Engineer: The target is an Asn/Gln amidotransferase domain-containing protein from a Deltaproteobacteria bacterium.

Target sequence: MAAWIFEFVADVLEQRTDLDKLEARGTVRLALKEAGLDARTVTGEQMQVMLEKVMPNEIRSRGVDDPDGVCTGIVTALKESDLESSAGEGESPESIFRRLAQG

Starting minibinder: SEEEEEIKRELAKALRALLDKYRKGEKVTREEVVEIIEEFVEYSPDFDGVDVEQALERLEGDEARLFRYFKFLLEYLEAD

The two are predicted to dock like this:
Amino acid sequence: MAAWIFEFVADVLEQRTDLDKLEARGTVRLALKEAGLDARTVTGEQMQVMLEKVMPNEIRSRGVDDPDGVCTGIVTALKESDLESSAGEGESPESIFRRLAQG
Amino acid sequence: SEEEEEIKRELAKALRALLDKYRKGEKVTREEVVEIIEEFVEYSPDFDGVDVEQALERLEGDEARLFRYFKFLLEYLEAD
Repeated sequence: MAAWIFEFVADVLEQRTDLDKLEARGTVRLALKEAGLDARTVTGEQMQVMLEKVMPNEIRSRGVDDPDGVCTGIVTALKESDLESSAGEGESPESIFRRLAQG
Repeated sequence: SEEEEEIKRELAKALRALLDKYRKGEKVTREEVVEIIEEFVEYSPDFDGVDVEQALERLEGDEARLFRYFKFLLEYLEAD
């Protein structure tokens, strides 16, 4: 539960690139470690910084063609999810993830 | 625990040996690739639900991508 931000970002990365699940999840973990962050405790704001400053180079090395565009798209999706999570009462993170994954 | 660390050490050793084969231009068999990926997925709960066969289909025939995949796995394992 504390790591839902990590799970969300990894899922979106997999959906928006040709990376497989293992590559996407592992790349997010390595990028967080390079930024000095822990996937279990990372906040949305910390994740945004990582996605803007570290992740583009990481996914470029994995063969992603538009690293800046991909990372910007993930930040946008994360901000929308974070706002809904903050404001939403009675809605679980799983419901939010499922809805965004379909969009 | 001590068993998990031993498994991790053996996986890292296998990954390093496979990467060394690639650097030397030696052939790496499909069976070697499958065994390592399957063991890695079993070791790390972060990858529950990963479809090993589907991952292998995407890697077959792309030597450069295969090398990057193994290098990535070793990096991940050593950071974990």

Analyst: All structures and binding outcomes here come from computation, and none is measured.

Engineer: What happens with F47H and R65Q in the binder?

Analyst: The predicted effect is negative. In the parent sequence, loop residue F47 lies against the target's L22, R25 and G26. R65, in helix 4, hydrogen-bonds to the target's D18 backbone and forms a salt bridge with its E23. The variant cannot be placed reliably. Histidine is more polar than phenylalanine and glutamine lacks arginine's charge, so either change could be responsible.

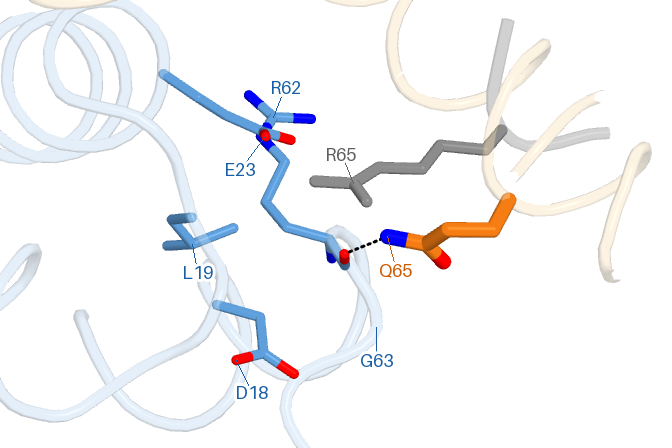
R65Q with target D18, E23 and R62, showing the old side chain in gray, the new one in orange and target residues in blue. In every panel, a dashed line is a polar contact in that particular model; only those that persist from model to model count as bonds in the text.

Engineer: How about E4R with E75R?

Analyst: That pair is predicted to be harmless, with no real gain, so the parent sequence stays. Position 4, in helix 1, makes no lasting target contact either way. In helix 4, E75 pairs with the target's R62. R75 instead bridges to target E34 and E58 and touches L30, but brings its positive charge near R62. These gains and losses may cancel.

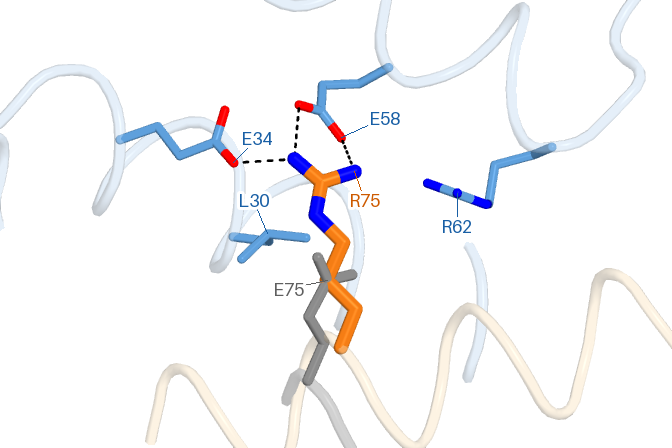
E75R with target L30, E34, E58 and R62.

Engineer: And R65E together with L73K?

Analyst: The predicted effect is strongly negative, and no dependable pose emerges. Glutamate at 65 would face the target's acidic D18 and E23, while lysine at 73 puts a charge where helix 4 meets the target's hydrophobic L22. Both look unfavorable, though their costs cannot be separated.

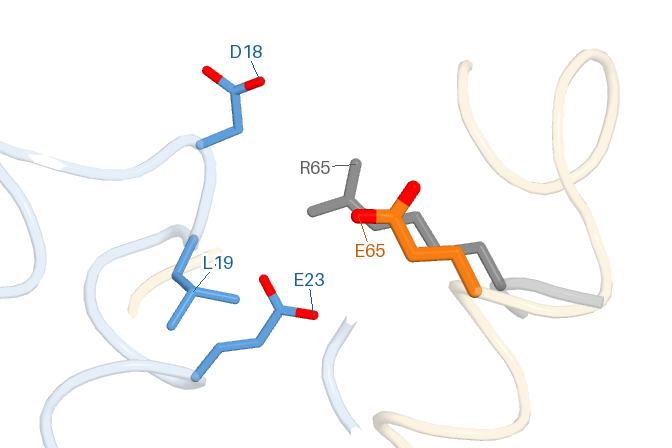
R65E laid onto the earlier design's pose, with target D18, L19 and E23.

Engineer: What do D46R and E75Y do?

Analyst: They are predicted to be very harmful, leaving the binder's position uncertain. Loop residue D46 forms a salt bridge with target R29 and a backbone hydrogen bond to target R25, so arginine there would probably be repelled. Tyrosine at 75 also gives up the charge pairing with target R62.

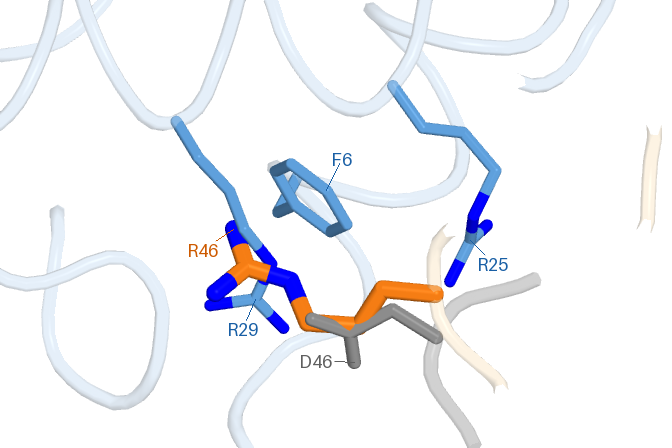
D46R laid onto the earlier design's pose, with target F6, R25 and R29.

Engineer: What about combining V41Y, F72I and Y76M?

Analyst: This variant is predicted to be harmful. V41, in helix 2, only grazes target L22. On helix 4, F72 covers the target's L22, E23, G26, L30 and R62, and Y76 rests against its G26 and R29. Losing both rings may spoil the fit, or tyrosine may crowd position 41. Without a trustworthy pose, the cause stays open.

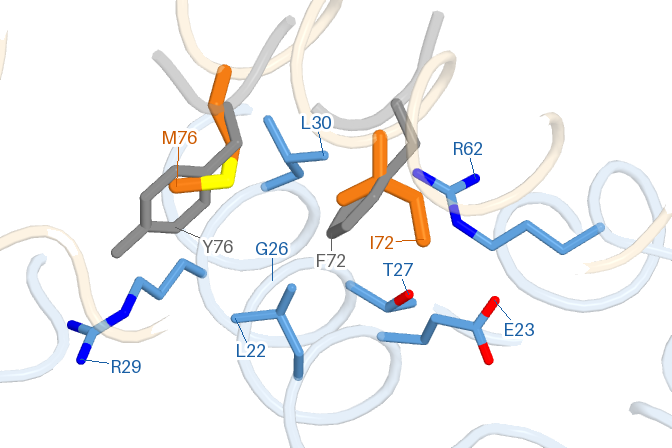
F72I and Y76M with target L22, E23, G26, R29, L30 and R62.

Engineer: What does A55S do on its own?

Analyst: Its predicted effect is positive. A55, in helix 3, hardly reaches target D20, whereas serine sits against it and forms a hydrogen bond. A small hydroxyl donor suits a carboxylate, which probably explains the gain. Binder F72 also trades target L22 and L30 for T27. This variant becomes the parent sequence.

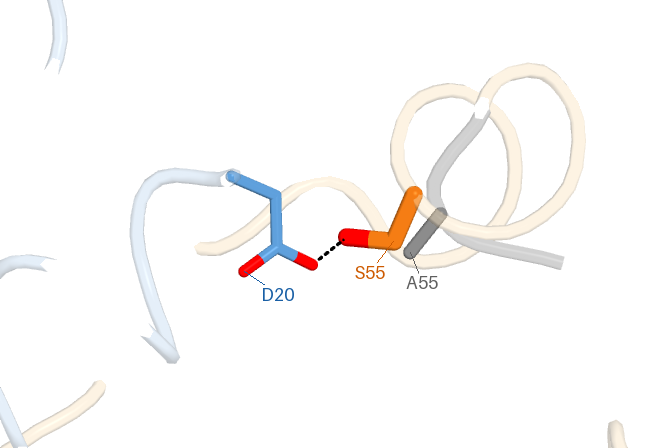
A55S with target D20.

Engineer: And S55W at that same position?

Analyst: Tryptophan is predicted to be harmful. The hydrogen bond to target D20 disappears, and the ring scarcely touches that residue. Other contacts rearrange: the binder's Y69 and F72 gain target L22, but its F47 loses R25 and G26. The site appears to reward a well-placed hydroxyl over bulk, so S55 stays.

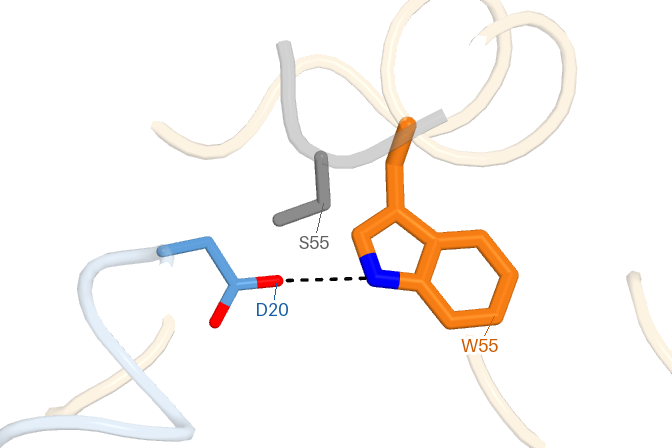
S55W with target D20.

Engineer: How does L73M fare?

Analyst: It is predicted to be harmless, leaving things about level. Methionine makes less contact with target L22 than leucine does, but binder Y69 and F72 now reach that residue, perhaps compensating. The parent sequence keeps L73.

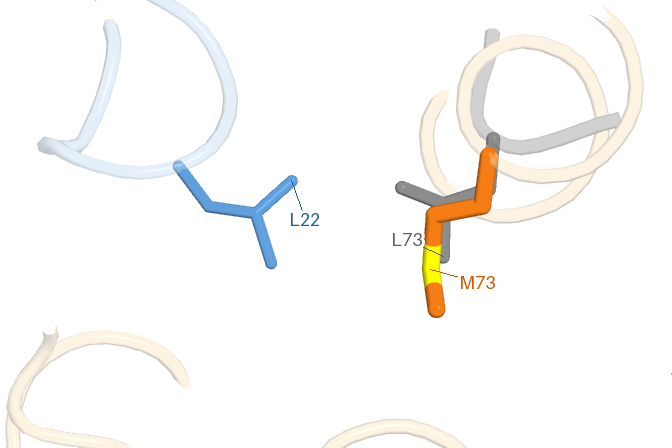
L73M with target L22.

Engineer: Next, what about F47Y, R65L and R68I?

Analyst: The predicted effect is strongly negative, with no credible placement of the binder. Leucine cannot reproduce R65's hydrogen bond and salt bridges at target D18 and E23. Tyrosine adds a hydroxyl where F47 fits against target L22, R25 and G26. R68, in helix 4, only skims target S61, R62 and G63, so the other changes seem likelier causes.

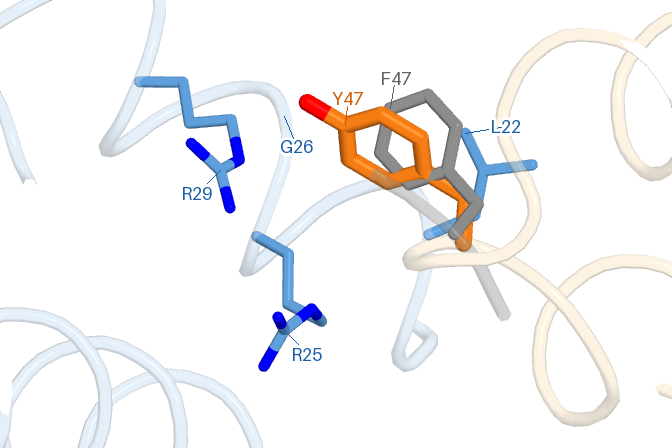
F47Y laid onto the earlier design's pose, with target L22, R25, G26 and R29.

Engineer: And G49D, R68N and F72Q?

Analyst: Together they are predicted to be very harmful, and the pose is unresolved. Loop residue G49 just brushes target K21, and R68 is also peripheral, but F72 lies against target G26, T27 and R62. Polar glutamine may suit that surface poorly, and losing glycine could strain the binder's loop.

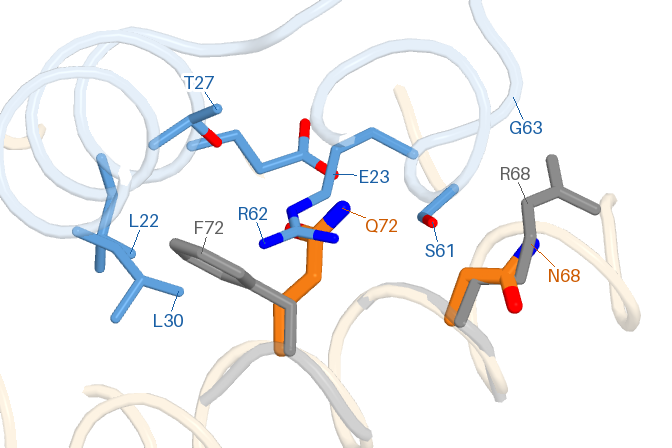
F72Q and R68N laid onto the earlier design's pose, with target T27, S61, R62 and G63.

Engineer: What comes of L19I with D80N?

Analyst: The predicted effect is neutral, and neither change is kept. Binder position 19, in helix 1, has no persistent target contact. The terminal D80 grazes target K33, and asparagine grazes both K33 and L30. Binder F72 and Y76 adjust their packing without apparent benefit.

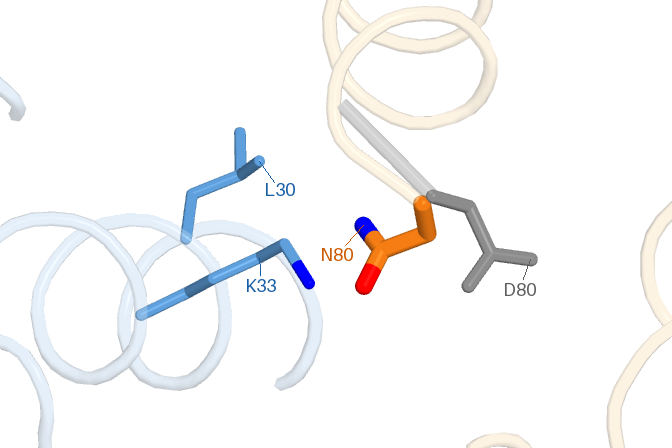
D80N with target L30 and K33.

Engineer: How about E10R and F40M?

Analyst: This pair is predicted to be helpful and is carried into the parent sequence. Position 10, in helix 1, has no steady target contact before or after. F40, in helix 2, touches target L22, and methionine loses that contact. Meanwhile binder F72 gains target L22 and Y76 gains R29, while F47 loses R25. These contacts do not clearly explain the improvement, and neither change can be credited alone.

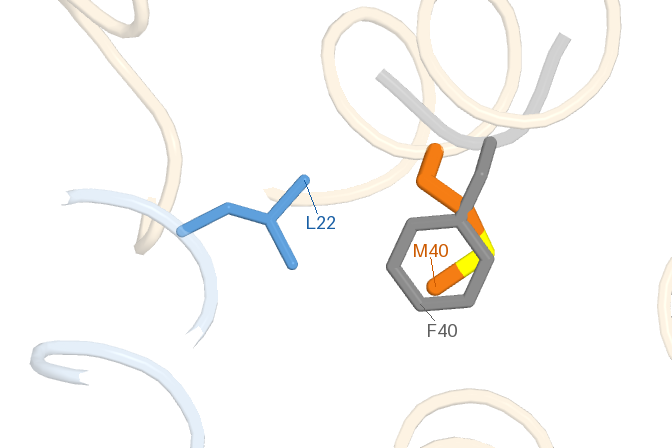
F40M with target L22.

Engineer: What happens with L56A, F72L and L73M?

Analyst: The predicted effect is positive, and all three join the parent sequence. Position 56, in helix 3, makes no stable target contact. L72 keeps target E23 and G26 but gives up the ring's contacts with L22, T27 and R62. M73 sits against target L22, which L73 by now only grazes. Binder Y69 also gains L22, R68 gains R62 and F47 regains R25, while R58 loses its contacts with target L19 and D20. A smaller residue at 72 may let its neighbors settle closer, but that is inference, and L73M alone is neutral in the earlier parent sequence.

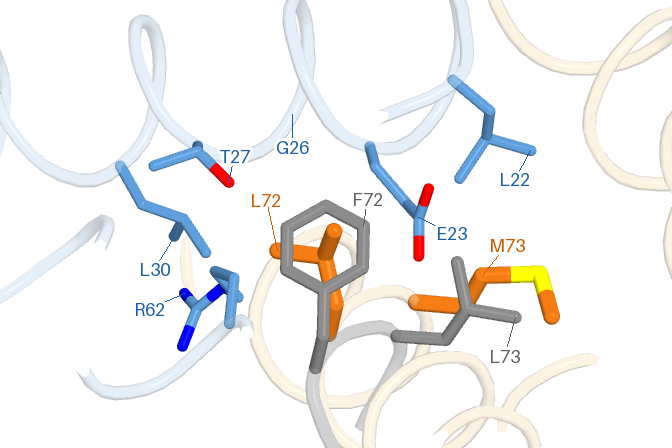
F72L and L73M with target L22, E23, G26, T27 and R62.

Engineer: What about R58Y with R65G?

Analyst: The predicted effect is strongly negative. R58, in helix 3, and R65 both hydrogen-bond to the target's D18 backbone. Those bonds vanish, as does the salt bridge to target E23. Y58 instead meets target D20 and L22 and bonds to the K21 backbone, while G65 hardly reaches D20. The binder shifts, its D46 losing the R29 salt bridge and its F47 losing L22. The arginines may therefore help hold the whole interface in register.

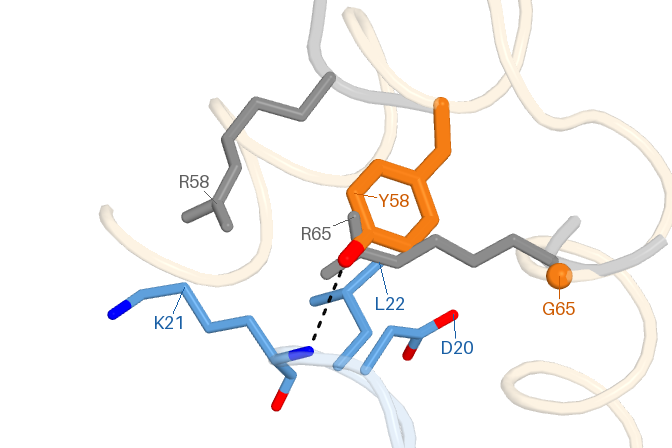
R58Y and R65G with target D20, K21 and L22, the old binder laid onto the new pose.

Engineer: And R58E with Y69T?

Analyst: These are predicted to be very harmful, and no convincing pose results. Glutamate cannot donate R58's hydrogen bond and brings negative charge toward target D18. Y69, in helix 4, hydrogen-bonds to target D20 and lies across D20, L22 and E23, a span threonine is probably too short to cover.

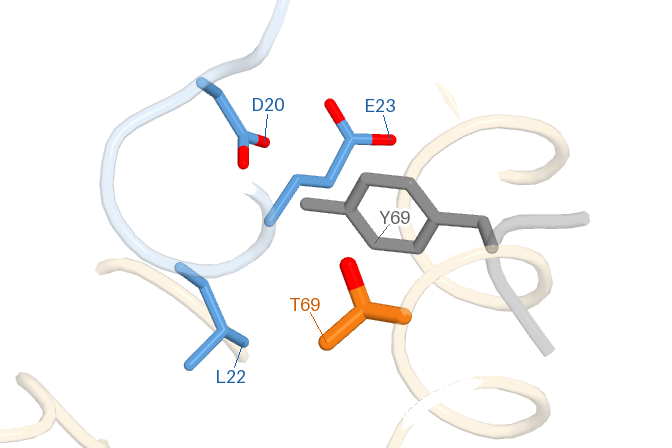
Y69T with target D20, L22 and E23.

Engineer: How do R58K and R68M fare?

Analyst: Their predicted effect is negative. K58 keeps the bond to the target's D18 backbone and adds a salt bridge with D18. However, R68 in this parent sequence rests against target R62 and hydrogen-bonds to its backbone, whereas methionine merely brushes target S61. That loss is the likelier cause, though neither change appears alone.

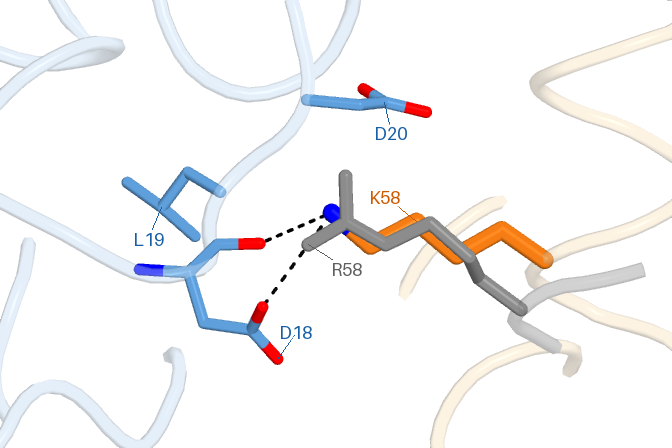
R58K with target D18, L19 and D20.

Engineer: What about S55N, Y69F and E75Y?

Analyst: The combination is predicted to be very harmful, with no reliable pose. S55 and Y69 both hydrogen-bond to target D20. Phenylalanine lacks the necessary hydroxyl, and asparagine may not match serine's geometry. E75, which touches target L30 and pairs with R62, also loses its charge. Any of these could contribute.

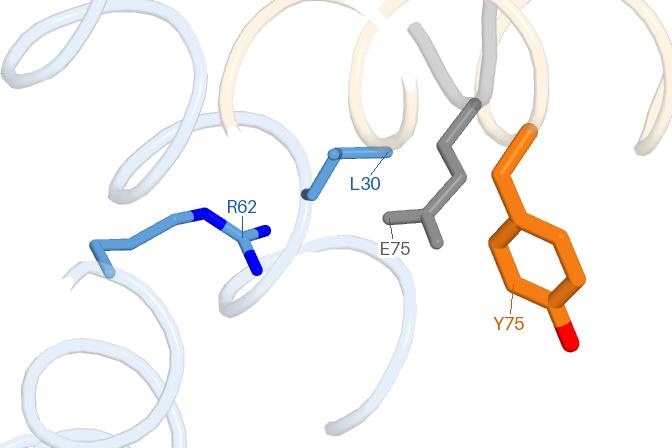
E75Y laid onto the earlier design's pose, with target L30 and R62.

Engineer: And R65L, L72M and A79F?

Analyst: The predicted effect is strongly negative, despite extra packing. M72 adds target L22 and L30 to leucine's contacts. F79, at the end of helix 4, keeps alanine's backbone hydrogen bond to target K33 and leans on L30 and K33. But L65 only grazes target E23, losing that salt bridge and the D18 backbone bond. Binder R68 takes up a bridge to E23, apparently not enough to compensate. Losing R65 is the likeliest cause, though it is not isolated.

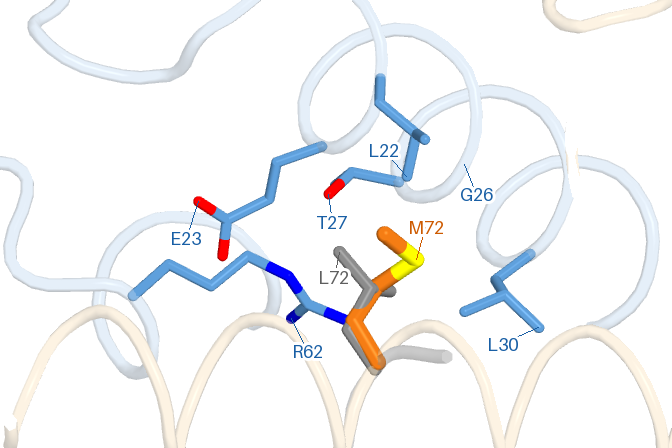
L72M with target L22, E23, G26 and L30.

Engineer: Which design comes out best overall?

Analyst: The one carrying E10R, F40M, A55S, L56A, F72L and L73M. It is predicted to be far better than the start, with a confidently modelled interface.

Final sequence: SEEEEEIKRRLAKALRALLDKYRKGEKVTREEVVEIIEEMVEYSPDFDGVDVEQSAERLEGDEARLFRYFKLMLEYLEAD

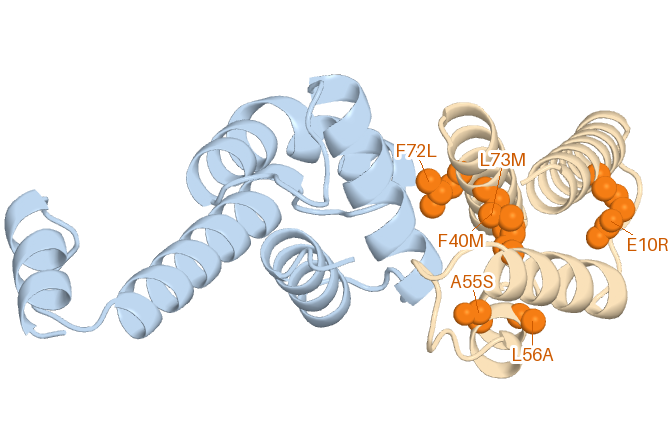
The final complex, with the target pale blue, the binder pale orange and side chains that differ from the start as orange spheres.

Engineer: So what does this target want from a binder?

Analyst: The predictions favor hydrogen-bond donors facing the target's acidic D18, D20 and E23. Binder R58 and R65 hold the D18 backbone, and R65 also pairs with E23. Every variant replacing R65 is predicted to be harmful, though each includes other changes. The hydroxyls of binder S55 and Y69 meet D20, and serine at 55 is the only improvement traced to a single change.

Around target L22 and G26, the predictions favor hydrophobic side chains: binder F47, V50, L72 and M73, along with the ring of Y69. Position 72 need not be aromatic. Farther along, binder D46 supplies negative charge for target R29, Y76 rests against R29, and the backbone of A79 bonds to K33. Binder R68 bonds to the target's R62 backbone, and E75 pairs with its side chain, although arginine is also tolerated at 75.

The predictions argue against tryptophan at binder position 55. Less directly, since these changes come in combinations, they disfavor acids at 58 or 65, positive charge at 46, more polar side chains at 47, 72 or 73, tyrosine at 75, and trading the hydrogen bonds of 65, 68 or 69 for hydrophobic contact.